User: The target is a YwqK family antitoxin from a Flavobacteriaceae toxin-antitoxin system.

Target sequence: MKLRILFLLSLAILFSCSTTKEIKENGTSLSQLNGITKEFYENGDLKVDWNYKNNQLNGISEEYHINGTYSKWNYENGQIIEGKSYFKSGKLLQEYTFKNGIRDGTAIRYYETGEKETIWEFENDILISGIAYYPTGEKWIDFKYKNGIPARISTEYYKSGKKKIEWNYKNGELSGESIEYFENGIVKKILNY

Starting minibinder: MRTRKLSKSLRKRVKEKLREMVAELFEAREEGEDAQADLMAHDRKTFLPVEITLAYDKDDTGNGGFYSDIAIDWYDEEELEELVKEAFEES

Predicted complex (target, then binder):
Amino acid sequence: MKLRILFLLSLAILFSCSTTKEIKENGTSLSQLNGITKEFYENGDLKVDWNYKNNQLNGISEEYHINGTYSKWNYENGQIIEGKSYFKSGKLLQEYTFKNGIRDGTAIRYYETGEKETIWEFENDILISGIAYYPTGEKWIDFKYKNGIPARISTEYYKSGKKKIEWNYKNGELSGESIEYFENGIVKKILNY
Amino acid sequence: MRTRKLSKSLRKRVKEKLREMVAELFEAREEGEDAQADLMAHDRKTFLPVEITLAYDKDDTGNGGFYSDIAIDWYDEEELEELVKEAFEES
């Protein structure tokens, strides 16, 4: 029995995967893709509806994942301008913002309840900040970055808004003392890395 | 530029979980059953997720196949593919 590993193109045909496909008709490059080109998993299930206009991705393409989540990718003249992913239930899972085909602005992931899970801010494909939330809506972790790497302090919070852990980074790695607090503000642990 | 390497700690966690998932799929194959296993792990520095689904499924002829669905939103596809490949080869 042969072991077969199939790598399925997943949620993101982002940045590196401008899958502008050139279709040749039996070795002649005269026909252009227009409308939906369908791609399937090896078991016959639909994987992607690629939406083309004159050989360029244009409009909404839809991707379907093995775990039942699905994505809608909005292209304009071969360039990604927006992406959204959904839970199997149809509720929003993730959304992405692009400028000139490059991740720029906000990316948001949601809990299935509709509450924000994480908000990331990008500038020219560089991560500059992020906030993670408890499922109930309170801030959980506040990430800071400098030039795309973890800055000195990232802070984790209790649901009350009180500091729980201050993570100390040096050159992008946990280093030195990170401090964990009881909810009343008293030091609970000093973590040395 | 768009692609990220896994951190050392995340890579270790993903690799260990993938081994567990492959073992589950191999057990299902021995029992003649279809199976699916899902991985969701976060980088502690960015909270950016790794999402991988592995499956074992038989075709109409009774020949079984292993499949992967790797989210490439955030991380380098080639690195994730290699980790999956290593997990199957080590089993």

Every structure and binding outcome discussed here is a computational prediction, not a measurement.

The first mutant combines Phe47→Tyr, Gly64→Leu and Tyr67→Gln. On the binder's strands, Phe47 rests against target Thr118, Ala132, Trp140 and Phe143, and Tyr67 grazes target Glu42; Gly64, in a loop, has no steady partner. Tell me what these changes do to affinity.

Model: They leave predicted affinity about unchanged, so the start remains the incumbent. Tyr47 keeps its partners except target Ala132, Leu64 finds none, and Gln67 brushes target Tyr41, Asn43 and Ile66. One aromatic ring can probably stand in for another at position 47.

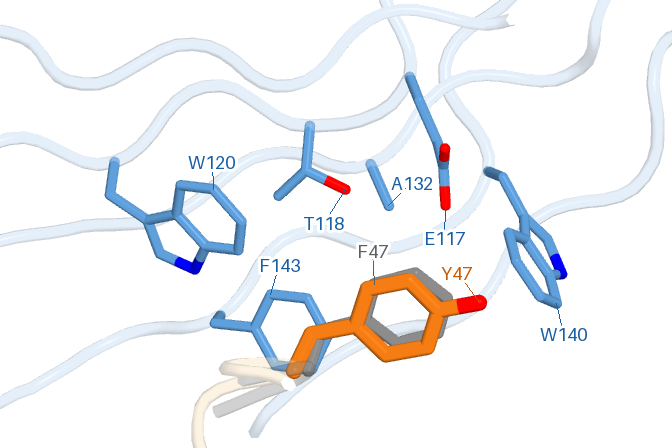
Phe47→Tyr near target Thr118, Trp140 and Phe143, with the old side chain gray, the new one orange and target residues blue. Here and below, any dashes link polar atoms that lie close in one sampled model; the text goes by what most predictions agree on, which may be fewer bonds.

User: Glu81, on the binder's second helix, makes no lasting target contact. Is Glu81→Lys predicted to strengthen or weaken binding?

Model: Neither; predicted binding stays about the same, and the change is dropped. Lysine makes no lasting contact either, so the reversed charge probably goes unfelt.

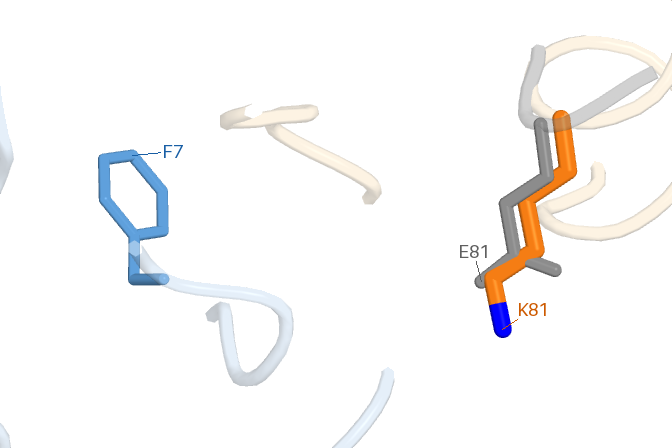
Glu81→Lys, with target Phe7.

User: Glu51, on the binder's second strand, forms a salt bridge with target Arg109. What's the verdict on Glu51→Tyr?

Model: Unfavourable, with weaker predicted binding, so Glu51 stays. The mutant cannot be placed reliably on the target. A neutral tyrosine cannot balance arginine's positive charge, which is the likely cost.

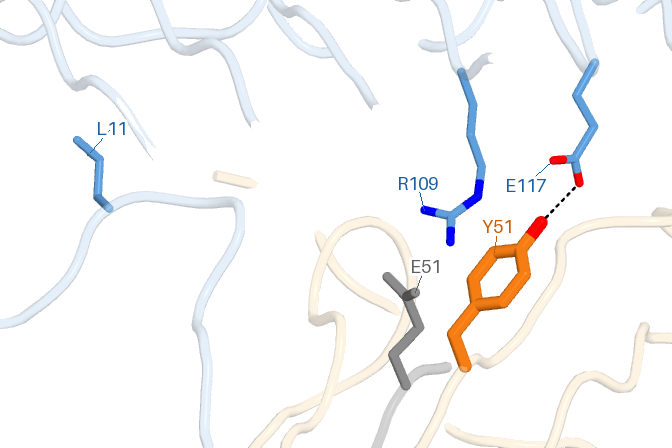
Glu51→Tyr, with target Leu11, Arg109 and Glu117.

User: Ala71 sits in a binder loop without a steady partner. Does Ala71→Lys reduce affinity for the target?

Model: No, it raises predicted affinity greatly, and this mutant becomes the incumbent. The binder shifts position, with Lys71 lying against target His65 and hydrogen bonding to target Thr69. Lysine's long chain and terminal amine seem to span a gap that alanine's methyl group cannot.

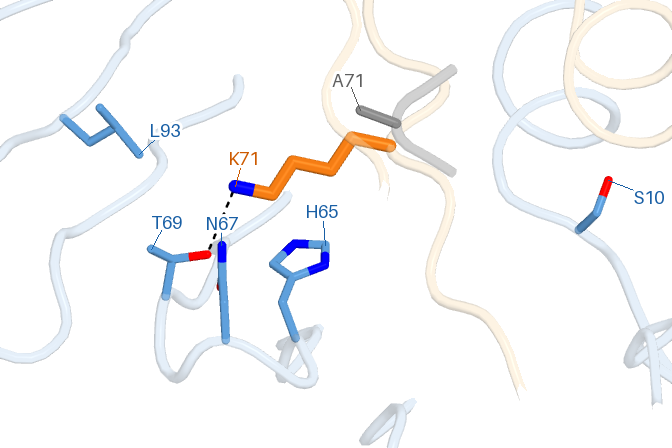
Ala71→Lys, with target His65, Asn67 and Thr69.

User: Binder Glu51 still pairs with target Arg109. After Glu51→Leu, does the binder bind more or less avidly?

Model: Far less avidly, the prediction suggests, and the incumbent stands. No trustworthy arrangement of the complex emerges. Leucine offers neither charge nor side-chain hydrogen bonds, so this again points to the salt bridge.

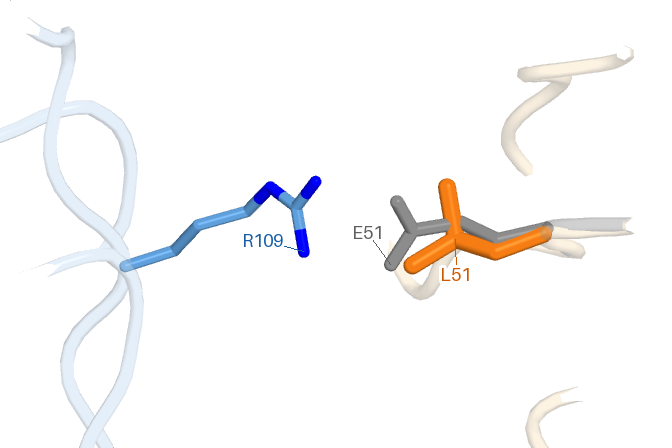
Glu51→Leu overlaid on the earlier design's pose, with target Arg109.

User: Binder loop residue Arg44 has no stable target contact. Does Arg44→Phe represent an improvement in binding?

Model: No, a large predicted regression, so Arg44 stays. The binder's placement becomes uncertain, and the contacts do not explain why. Swapping a charged side chain for a hydrophobic ring might disturb the loop, whose next residues, Lys45 and Thr46, both hydrogen bond to the target.

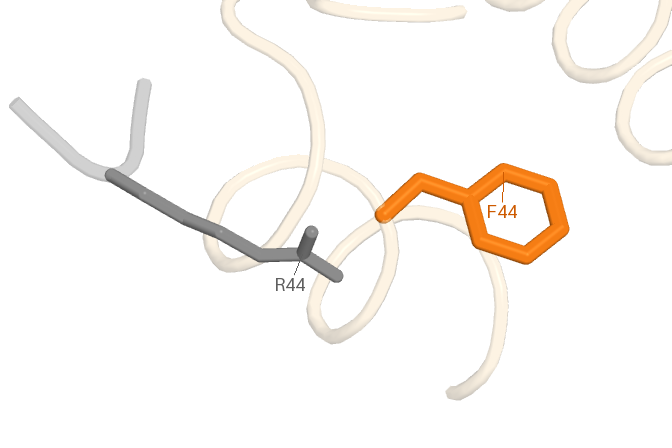
Arg44→Phe overlaid on the earlier design's pose, with no target residue near enough to draw.

User: Ile72, in a binder loop, leans on target Leu11. Tell me what Ile72→Lys does to affinity.

Model: It raises predicted affinity, giving a new incumbent with both Lys71 and Lys72. The contacts do not account for the gain: the new lysine lies near target Lys47, a like charge that would ordinarily repel it.

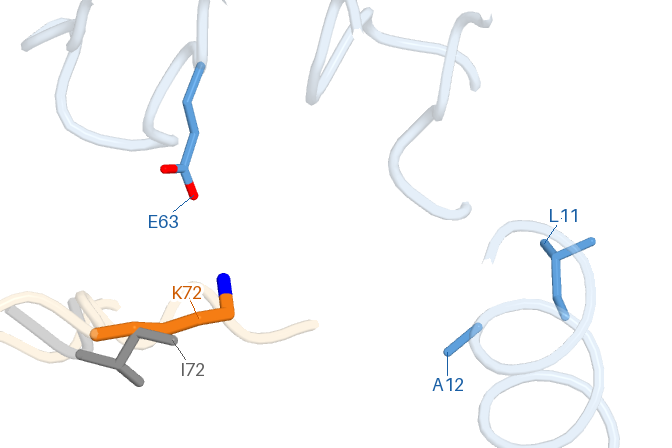
Ile72→Lys, with target Leu11, Ala12 and Glu63.

User: Next come Leu48→Phe, Lys71→Ala and Asp73→Gly together. Leu48, on the binder's second strand, touches target Trp120. In the loop, Lys71 engages target His65 and Thr69, while Asp73 rests on target Trp73 and Tyr96 and hydrogen bonds to target Gln94, Tyr96 and, through its backbone, Arg103. Is this mutant predicted to strengthen or weaken binding?

Model: Predicted to weaken it severely, so none of the three is kept. There is no dependable pose to inspect. Undoing the favourable Lys71 probably contributes, and glycine removes Asp73's side-chain bonds, but the individual effects cannot be separated.

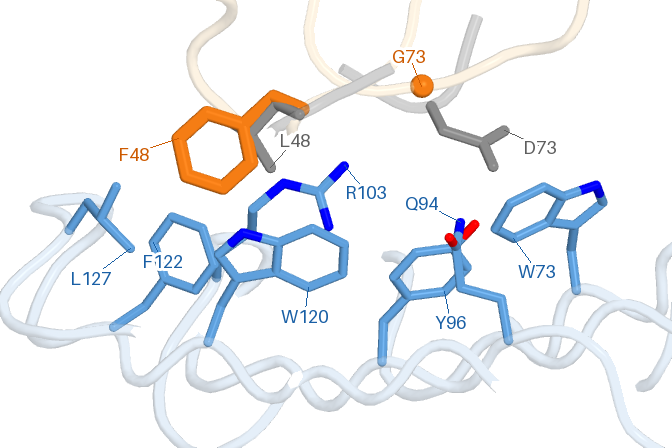
Asp73→Gly and Leu48→Phe overlaid on the earlier design's pose, with target Gln94, Tyr96, Arg103 and Trp120.

User: On the binder's strands, Met40 grazes target Arg109 and Ala55 just reaches target Ile66; loop residue Asp60 has no steady partner. What's the verdict on Met40→Thr, Ala55→Val and Asp60→Leu together?

Model: Favourable: predicted binding improves, and all three join the incumbent. Thr40 makes no lasting contact, Val55 settles against target Ile66, and Leu60 against target Glu42. Binder Arg2 also gains a salt bridge to target Asp125, and binder Trp74 meets target Gln94. Fuller hydrophobic packing may help, though no single change can take the credit.

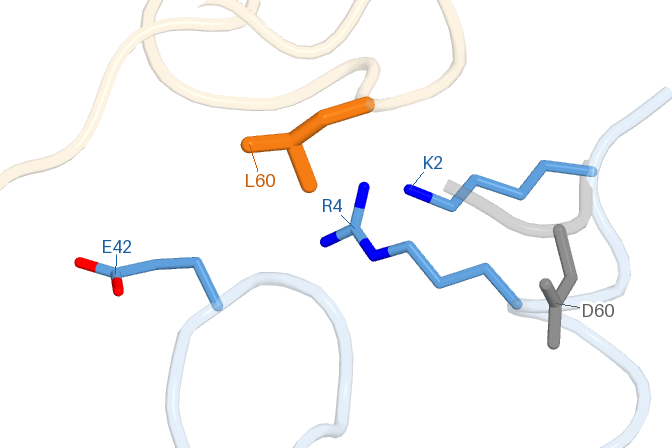
Asp60→Leu, with the old binder overlaid on the new pose beside target Lys2, Arg4 and Glu42.

User: With binder Leu60 now against target Glu42, does Leu60→Phe reduce affinity?

Model: Yes, it reduces predicted affinity, so Leu60 stays. Phe60 touches target Glu42 and Asn43, but binder Tyr67 loses its packing with target Tyr41, and the incumbent's salt bridge from Lys72 to target Glu63 disappears. The bulkier ring may gain local contact by unsettling other parts of the interface.

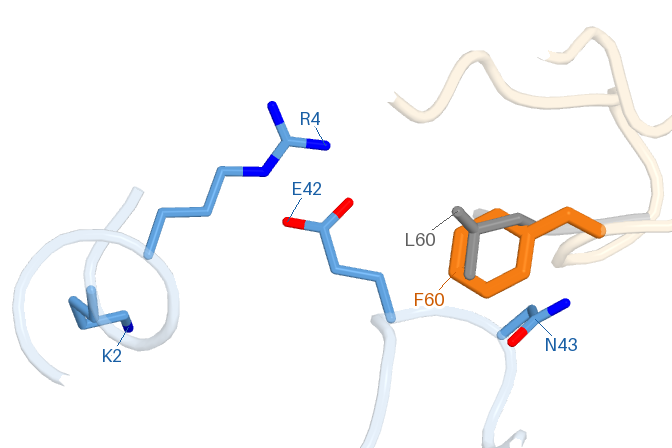
Leu60→Phe, with target Glu42 and Asn43.

User: His42, on the binder's first strand, only brushes target Glu117. After His42→Asn, does the binder bind more or less avidly?

Model: Much less avidly in the prediction, and the incumbent holds. The mutant has no reliable placement. So faint a contact hardly explains the loss; perhaps histidine helps maintain the binder's own shape.

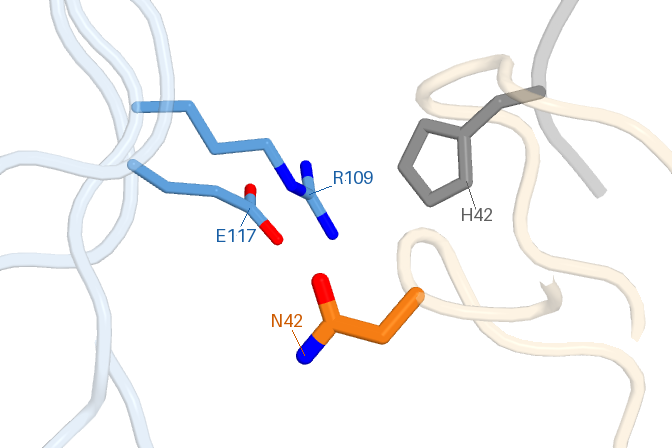
His42→Asn overlaid on the earlier design's pose, with target Arg109 and Glu117.

User: Binder loop residue Lys45 lies along target Pro150 and Tyr169, hydrogen bonds to target Gly172's backbone and forms a salt bridge with target Glu173. Its own backbone bonds to target Tyr145. Does Lys45→Pro represent an improvement?

Model: No, a large regression in predicted binding, so Lys45 stays. The binder shifts, leaving Pro45 against only target Trp167, and binder Thr46 loses its hold on target Trp120 and Leu127. New contacts, including a salt bridge from binder Lys12 to target Glu173, do not compensate. Proline lacks lysine's reach, charge and backbone NH, and probably reshapes the loop too.

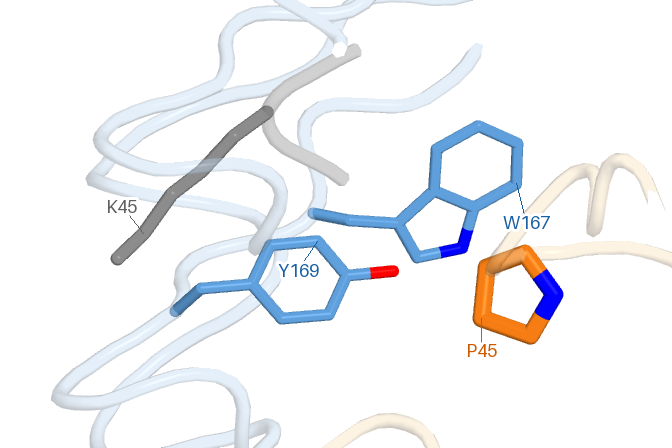
Lys45→Pro, with the old binder overlaid on the new pose beside target Trp167 and Tyr169.

User: The present incumbent retains the salt bridge from Glu51 to target Arg109. Tell me what Glu51→Tyr does to affinity in this setting.

Model: It lowers predicted affinity again and is dropped. This time Tyr51 hydrogen bonds to target Arg109, apparently a poor substitute for a charge pair. Binder Lys72 also loses its salt bridge to target Glu63, and binder Asp73 its hydrogen bond to target Gln94.

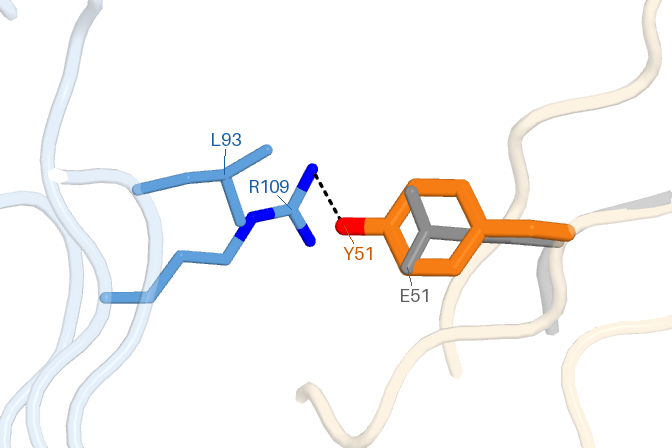
Glu51→Tyr, with target Leu93 and Arg109.

User: Consider Arg4→Leu, Phe47→Met and Asp57→Gln. In the binder's loops, Arg4 hydrogen bonds to target Asp125's backbone and Asp57 skims target Asn43. Phe47 sits against target Thr118, Ala132, Trp140 and Phe143. Is the mutant predicted to strengthen or weaken binding?

Model: Predicted to weaken it sharply, and the incumbent remains. In a shifted pose, Leu4 has no steady partner, Gln57 hydrogen bonds to target Asn43, and Met47 touches target Trp140, Ile141 and Phe143. Binder Leu60 comes away from target Glu42. Losing the aromatic ring or arginine's hydrogen bond could be responsible, but neither is tested alone.

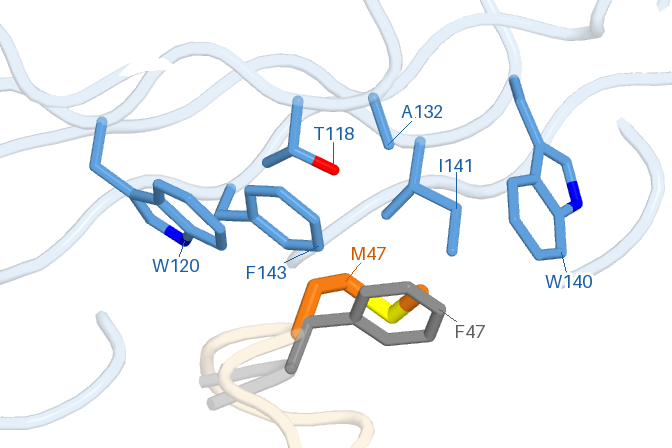
Phe47→Met, with target Thr118, Ala132, Trp140, Ile141 and Phe143.

User: Asn63, in a binder loop, lightly touches target Glu42. What's the verdict on Asn63→Tyr?

Model: Neutral. Predicted binding is essentially unchanged, so Asn63 stays. Tyrosine lies more fully against target Glu42, but a ring beside a charged side chain probably adds little.

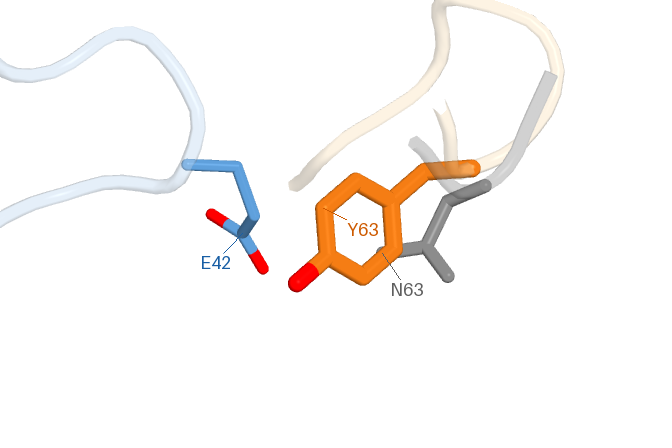
Asn63→Tyr, with target Glu42.

User: Tyr67, on the binder's third strand, now contacts target Tyr41, Glu42, Asn43 and Ile66, hydrogen bonding to that asparagine. Does Tyr67→Val reduce affinity?

Model: No, it leaves predicted affinity about as is, and the incumbent is retained. Val67 loses the hydrogen bond and the contact with target Glu42 but still touches the other three residues. A smaller hydrophobic side chain appears sufficient here.

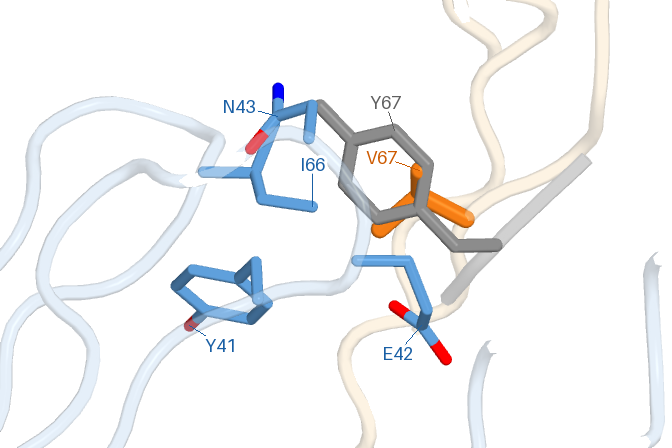
Tyr67→Val, with target Tyr41, Glu42, Asn43 and Ile66.

User: Which design comes out best overall?

Model: The one carrying Met40→Thr, Ala55→Val, Asp60→Leu, Ala71→Lys and Ile72→Lys. It is predicted to bind far better than the start, with a confidently modelled interface.

Its sequence: MRTRKLSKSLRKRVKEKLREMVAELFEAREEGEDAQADLTAHDRKTFLPVEITLVYDKDLTGNGGFYSDIKKDWYDEEELEELVKEAFEES

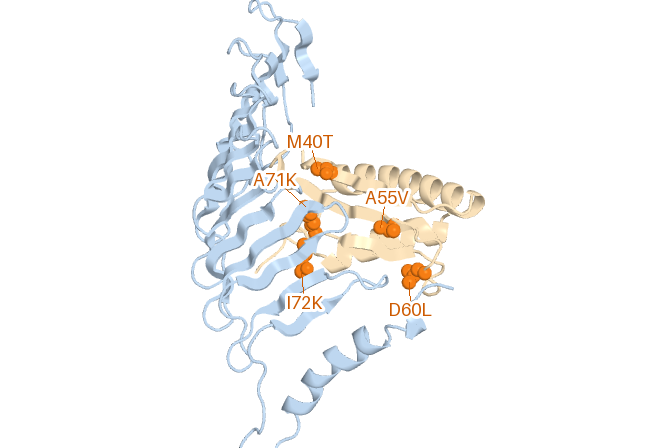
The whole final complex, with the target pale blue, the binder pale orange and side chains that differ from the start as orange spheres.

User: What does this target want from a binder?

Model: The predictions favour a hydrophobic strand flanked by polar anchors. Binder position 47 suits an aromatic ring against target Trp140 and Phe143, while binder Leu48, Pro49 and Trp74 gather around target Trp120. The preferred anchors are lysine at 45, pairing with target Glu173 beside Thr46's backbone hydrogen bond, and glutamate at 51, pairing with target Arg109.

Lysine at 71, reaching target His65 and Thr69, brings the largest predicted gain. Lysine is also favoured at 72, where it ends up paired with target Glu63, and the best design keeps Asp73 bonded to target Gln94. Val55 and Leu60 add moderately sized hydrophobic contacts, though their benefit is seen only jointly with Thr40. Binder positions 63, 67 and 81 appear tolerant.

The predictions argue against uncharged replacements at 51, proline at 45 and phenylalanine at 60. They also favour keeping binder His42 and Arg44: a residue with little target contact is not necessarily free to change.